# Reading an antibody interface with arsenate reductase

Our starting design is an antibody Fv that sits against a helix of arsenate reductase and the loop that follows it, making most of its contacts through VH.

Target sequence: MKVYGLRACDTCRKAIRALAEAGHDPVLVDVRETPLDDATRARFLDAFGERLLNTRSTTWRGLPEAERARPPGEILADHPAAMKRPVIETGTGALHLGWDAGVRSALL

Starting design: VH: QVQLQESGAGLVKPSETLSLTCGVAGGKINSRPYSWIRQPPGKGLEWIGEIVVGLFADYNPSLKSRVTISVDTSKSQFSLKLSSVTAADTAVYYCARFAYDVPTRTKSSYWGQGTLVTVSS VL: DIQMTQSPSILSASVGDRVTITCRASQSVGNELAWYQQKPGKAPTLVIYDATNLKSGVPSRFSGTESGTEFTLTISSLQPDDFATYYCQQYFSLPRTFGQGTKLEIK

A model of the two together, with the target as the first chain:
Amino acid sequence: MKVYGLRACDTCRKAIRALAEAGHDPVLVDVRETPLDDATRARFLDAFGERLLNTRSTTWRGLPEAERARPPGEILADHPAAMKRPVIETGTGALHLGWDAGVRSALL
Amino acid sequence: QVQLQESGAGLVKPSETLSLTCGVAGGKINSRPYSWIRQPPGKGLEWIGEIVVGLFADYNPSLKSRVTISVDTSKSQFSLKLSSVTAADTAVYYCARFAYDVPTRTKSSYWGQGTLVTVSS
Amino acid sequence: DIQMTQSPSILSASVGDRVTITCRASQSVGNELAWYQQKPGKAPTLVIYDATNLKSGVPSRFSGTESGTEFTLTISSLQPDDFATYYCQQYFSLPRTFGQGTKLEIK
């Protein structure tokens, strides 16, 4: 089970702790340290579309207006911290976005 | 069943480092969280911190600058170091492991018996 | 940090009494609240988890309720083995925090 996000992200750490407590073996993929390859980014965008952009993040809010207007895939390639987090990939390849009640019900 | 047992020096001098080890038996140290919790004599419980093995540790902000939790998987042990101790750090120290079984939606907690550490002043 | 406030701090009761201990969270913790029982010289033991779920092996006279940020532990008919200190604990966010405890004493 892979948890894509940032090492300092509180929601990512909470998700990892809950998955670990439940007996999963979660692996953190810090997208700043290990950028998504093009194929993985495409899979995430196919699953979530523009929901994958974290427009409330300090990274997004720090971007120039012209940068925000680019296609989401290009934004995320250049600015990985603008990705909504966590993205959780199960062993079967199913994808989940965030850590709300629906995601917890599906994974816990 | 998982069994936990604290060990280490019961007396620590002020300004020195408190060091405890928790032995884990009856199961493997795995990715589940392992915690340290303390209780001053006659007082309540305080969560010190916990480690998700191979990933990260988190600490109570009140202790964060002085505390380190680490794991030795080859010895099935995890450890607590608390630096610069004072009399306020005198407490019974517990190690603990928490588990949640998804199929049955059952939570479990496993605690050591606790060990008293006195900071002499 | 989420502060957990227990009341009362000390409760005197007799065998057979119905007793209720209250725990209030300073903000929402969902149902991620546990109740622990602790006897002198022993580690805490889990009584209730997820606010209302009875831990396996705990007598059915124990029950938990949840209403918003207020949680209760009730013992419907107090037995000699139930005299102990009780703690609530939230595990919704870090740091995990405990209430200050309720000492249940024989009257």

Every structure and binding outcome here comes from computation, and none from measurement. Binder residues carry the prefix VH or VL, and residues without a prefix belong to the target. Numbering runs sequentially along each chain.

The second binding loop of VH, CDR-H2, meets target R13, I16 and R17 with a mixture of acidic and hydrophobic side chains. CDR-H1 lies along the stretch from A20 to D25, CDR-H3 reaches E21, A22 and L108, and VL touches K14 and R17. We compare each mutant with the parent, meaning the best design so far.

## VH F56->D

VH F56 lies against target R13, I16 and R17. A colleague expects aspartate here to weaken binding. Do you agree?

Result: Yes, predicted binding is weaker. The mutant has no reliable pose, so we can only infer that a charge complementary to the arginines cannot replace the ring's packing.

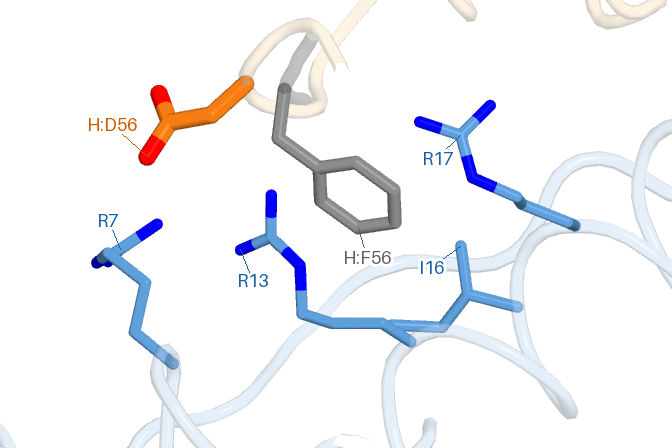
VH F56->D, overlaid on the parent's pose, with the old side chain gray, the new one orange and target R7, R13, I16 and R17 blue. These views use one predicted model apiece and draw its polar contacts as dashes; the description keeps to bonds found in a majority of the models.

## VH E50->W

VH E50 rests against target R17 and forms a salt bridge with it. Should we avoid tryptophan here?

Result: Yes, computed binding drops. The model settles on no clear pose. Tryptophan cannot make the salt bridge, and its bulk may also crowd the site.

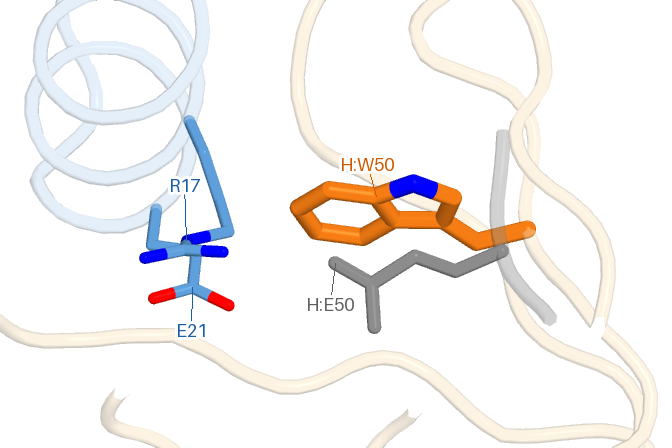
VH E50->W beside target R17 and E21.

## VH S108->T

VH S108, in CDR-H3, has no consistent contact with the target. Is threonine an improvement?

Result: No, it is predicted to be on par. Threonine makes no lasting contact either, so the extra methyl probably matters little to the interface.

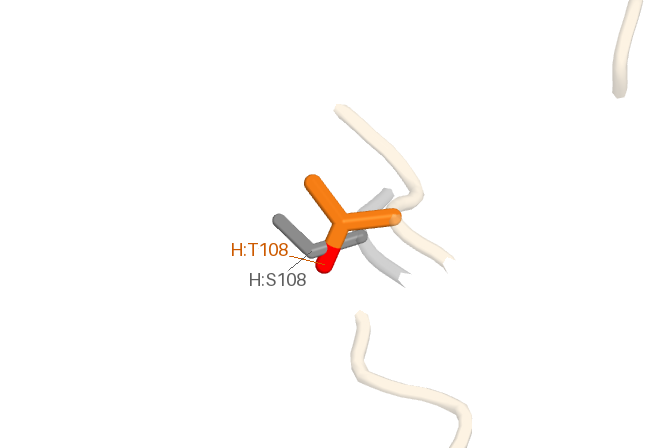
VH S108->T, with no target residue near enough to draw.

## VH L55->F

VH L55 leans on P26 in the target's loop. What affinity change do you expect from phenylalanine?

Result: A predicted decrease. With no dependable pose to inspect, we can only suggest that the larger, rigid ring fits poorly here.

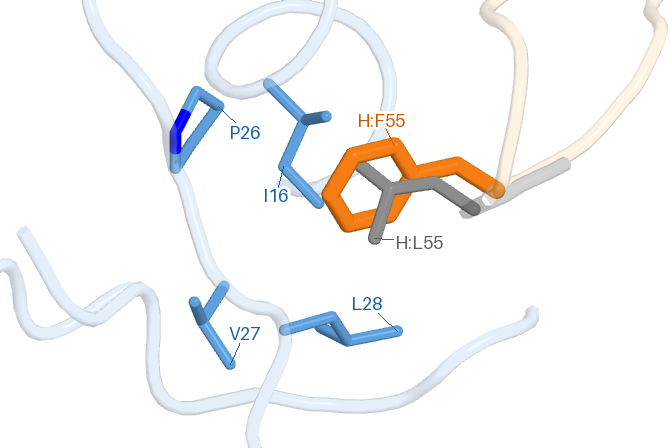
VH L55->F with target I16, P26, V27 and L28.

## VH L55->V

Now the same leucine, touching P26, becomes the shorter valine. Is our colleague right to expect poorer binding?

Result: No, modelled binding is far stronger, and this mutant becomes the parent. VH V55 contacts I16 on the helix instead of P26. Elsewhere, VH R32 gains a hydrogen bond to the E21 backbone and VH Y100 meets A22, while VH E50 and VH D58 stop packing against R17 and VL R96 comes near that like charge. The smaller side chain may let the whole Fv settle more comfortably.

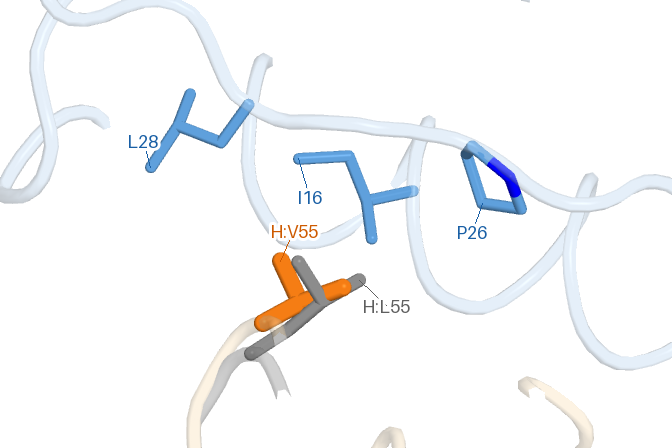
VH L55->V among target I16, P26 and L28.

## VH P33->L

VH P33, in CDR-H1, touches target A20 and E21 in the starting design. Is leucine a mutation to avoid?

Result: No, it boosts predicted binding, and we carry it forward. VH L33 reaches R17, plausibly covering the nonpolar stem of that arginine. Its neighbours change partners too: VH K28 gains a salt bridge to D25 as VH S31 loses its hydrogen bond there, and VH R32 trades the backbone of E21 for that of G23.

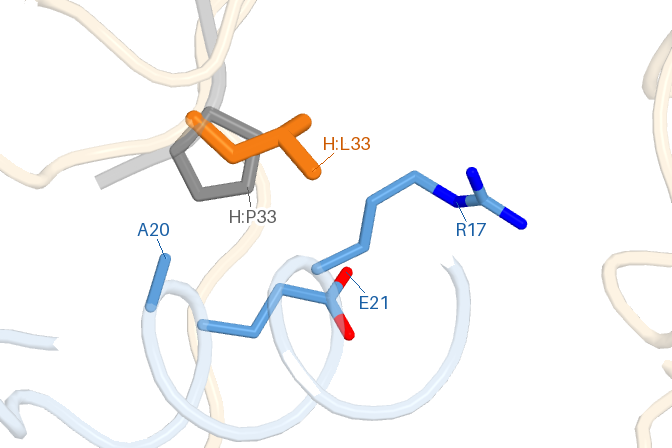
VH P33->L facing target R17, A20 and E21.

## VH F98->W

In this parent, VH F98 only grazes target E21. Does tryptophan improve on it?

Result: No, the prediction is a large step backward. VH W98 does pack against E21, but VH V52 loses A20 and the backbone of VH A57 loses its hydrogen bond to R13. The bigger ring seems to gain its contact at the expense of CDR-H2.

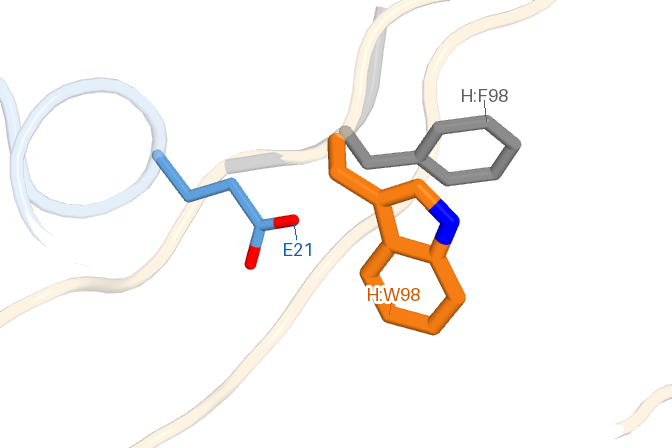
VH F98->W next to target E21.

## VH N30->R

VH N30 makes only glancing contact with target D25. What should arginine do to affinity?

Result: Nothing to speak of, in the model. VH R30 also just brushes D25, and the opposite charges form no salt bridge.

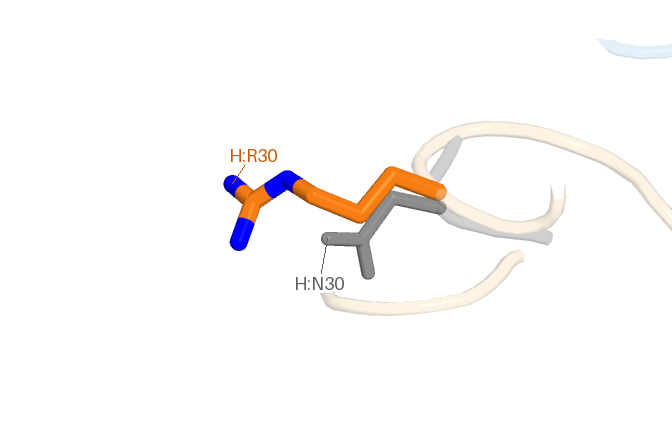
VH N30->R, with no target residue close enough to be shown.

## VH S31->G

VH S31 now rests on target D25. Our colleague thinks glycine, with no side chain, will bind more poorly. What is your view?

Result: It is predicted to bind more strongly, and it becomes the parent. VH G31 lightly touches A20, D25 and P26, and VH R32 loses a hydrogen bond to the H24 backbone. These contacts do not explain the gain.

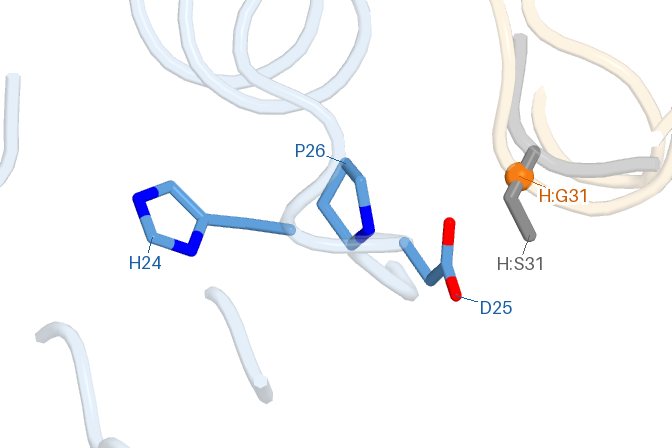
VH S31->G beside target H24, D25 and P26.

## VH L33->I

VH L33 lies against both R17 and E21 in the current parent. Should we steer clear of its isomer, isoleucine?

Result: Yes, computed binding falls sharply. VH I33 touches R17, A20 and E21, VH R105 gains a hydrogen bond to the L108 backbone, and VH K107 pairs with E21, while VH V52 loses A20. The contacts hardly account for so large a fall, though branching next to the backbone may disturb the fit against the helix.

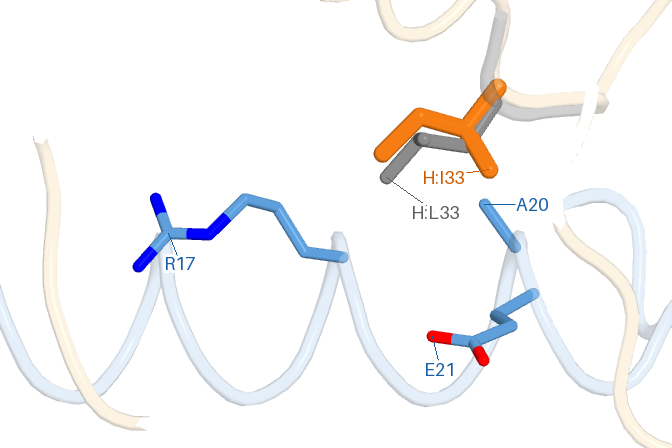
VH L33->I with target R17, A20 and E21.

## VH V55->L

VH V55 sits on target I16. With CDR-H1 now altered, is a return to leucine an improvement?

Result: No, it is a predicted step backward. Leucine again contacts P26 instead of I16. VH L33 loses E21 and VH V52 loses A20, although VH K107 gains a salt bridge to E21. The longer side chain appears to loosen packing along the helix.

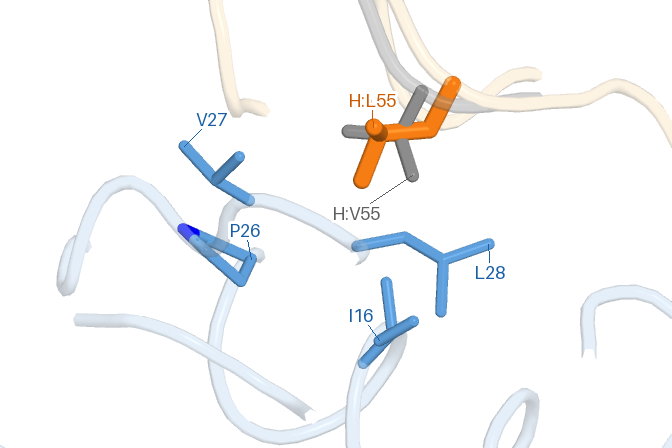
VH V55->L near target I16, P26, V27 and L28.

## VH G31->K

VH G31 skims target A20, D25 and P26. How do you expect lysine to change affinity?

Result: The computed change is negligible, so glycine stays. VH K31 lies against D25 and hydrogen-bonds to the P26 backbone, and VH R32 regains its bond to the H24 backbone. Since lysine does about as well, small size alone is unlikely to explain glycine's advantage over serine.

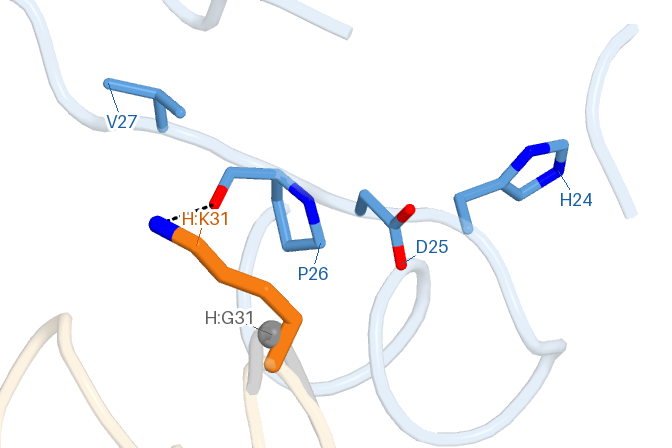
VH G31->K alongside target H24, D25, P26 and V27.

## VH D58->R

VH D58 forms salt bridges with target R13 and R17. Would you side with a colleague who expects arginine to bind less well?

Result: Your colleague is right, as predicted binding is far weaker. No trustworthy pose emerges. The likely cause is that a positive charge facing both arginines turns attraction into repulsion.

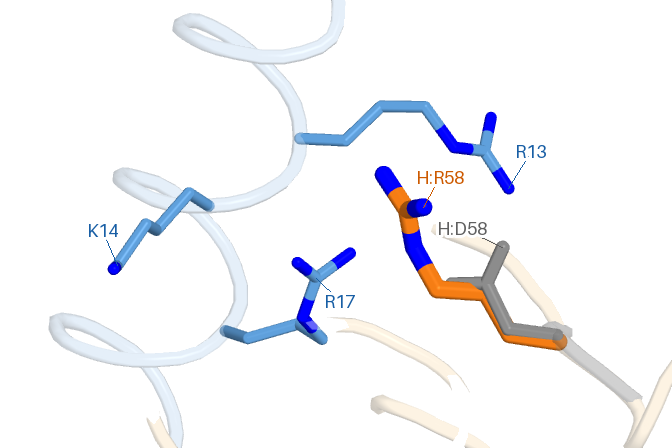
VH D58->R, overlaid on the parent's pose, with target R13, K14 and R17.

## VH F56->M

VH F56 still covers target R13, I16 and R17. Should methionine be avoided?

Result: Not necessarily, since the prediction is neutral. VH M56 keeps the same partners, which suggests that a sizeable nonpolar side chain serves here even without a ring. The parent keeps phenylalanine.

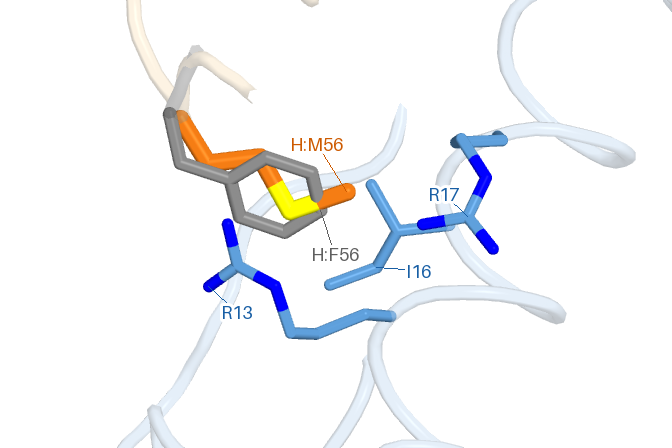
VH F56->M against target R13, I16 and R17.

## VL R96->K

VL R96 forms a salt bridge with target E21 but also lies near the positive R17. Is lysine better?

Result: No, modelled binding is comparable. VL K96 is clear of R17 but scarcely reaches E21, and VH R105 gains a hydrogen bond to the L108 backbone. Lost repulsion and lost attraction may roughly cancel.

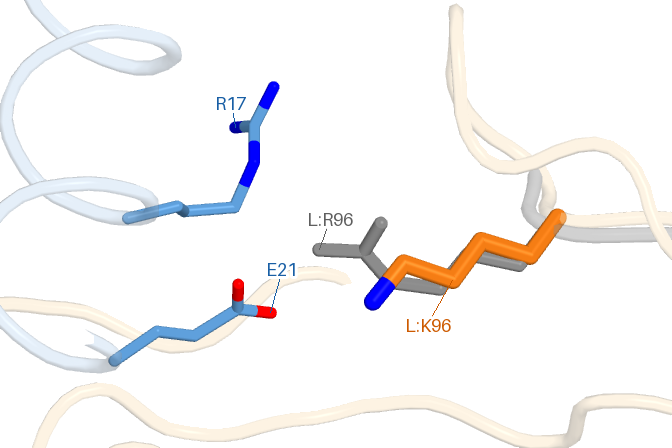
VL R96->K near target R17 and E21.

## VH V102->P

VH V102 contacts L108, the target's last residue. What affinity change would proline bring?

Result: None of note is predicted. VH P102 keeps L108 and adds A22, so this part of CDR-H3 apparently accepts either compact nonpolar residue.

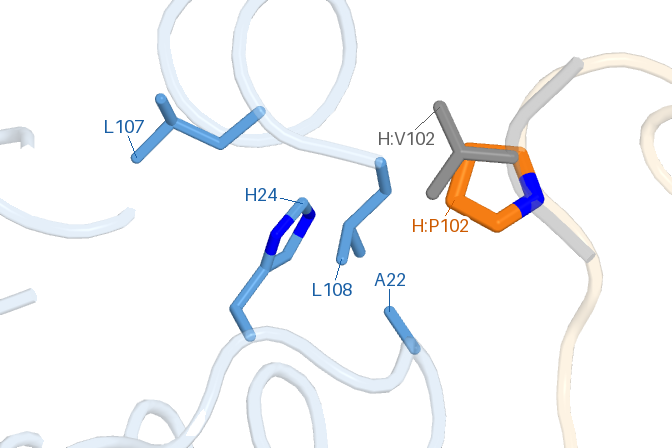
VH V102->P with target A22, H24, L107 and L108.

## VH F56->E

Glutamate now replaces the VH F56 ring that lies across R13, I16 and R17. Our colleague anticipates poorer binding. Do you?

Result: The prediction agrees, by a wide margin. The mutant cannot be placed with confidence. Glutamate is close to methionine in length, so its charge is the likelier problem: burying a carboxylate against I16, near the acidic VH D58, would be costly.

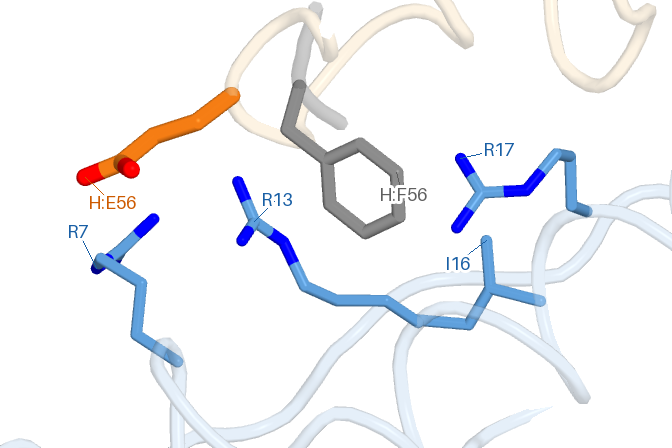
VH F56->E with target R7, R13, I16 and R17.

## What this target wants from a binder

The best design of the series carries VH S31->G, VH P33->L and VH L55->V, and it is predicted to bind far better than the start.

Final design: VH: QVQLQESGAGLVKPSETLSLTCGVAGGKINGRLYSWIRQPPGKGLEWIGEIVVGVFADYNPSLKSRVTISVDTSKSQFSLKLSSVTAADTAVYYCARFAYDVPTRTKSSYWGQGTLVTVSS VL: DIQMTQSPSILSASVGDRVTITCRASQSVGNELAWYQQKPGKAPTLVIYDATNLKSGVPSRFSGTESGTEFTLTISSLQPDDFATYYCQQYFSLPRTFGQGTKLEIK

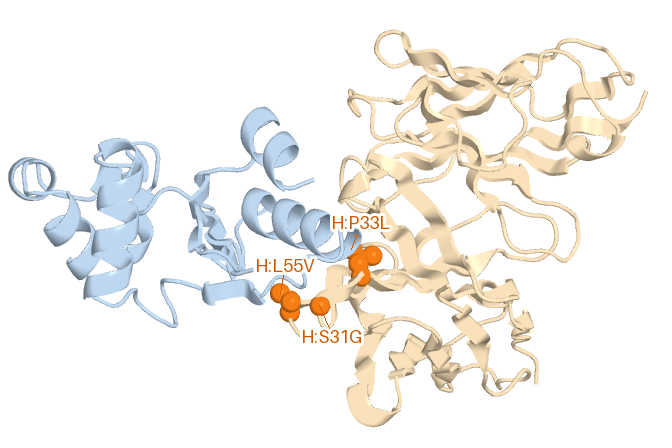
The final complex, with the target pale blue, the binder pale orange and the side chains that differ from the start shown as orange spheres.

The predictions favor a binder that meets target R13, I16 and R17 with both charge and nonpolar packing, each in its own place. The acids belong at VH 50 and VH 58, where they form salt bridges to the arginines. VH 56 calls for a sizeable hydrophobic side chain, either phenylalanine or methionine. Shape matters nearby: among the residues tried, valine does best at VH 55, against I16, and leucine at VH 33, against R17 and E21.

Around this core the predictions allow more freedom. Glycine is preferred to serine at VH 31, with lysine about level with glycine, and the mutations tried at VH 30, VH 102, VH 108 and VL 96 make little difference.

They disfavor acids at VH 56, arginine at VH 58, tryptophan at VH 50 or VH 98, leucine or phenylalanine at VH 55, and isoleucine or proline at VH 33. An added contact does not ensure better predicted binding, particularly when CDR-H2 loses some of its hold on the helix in exchange.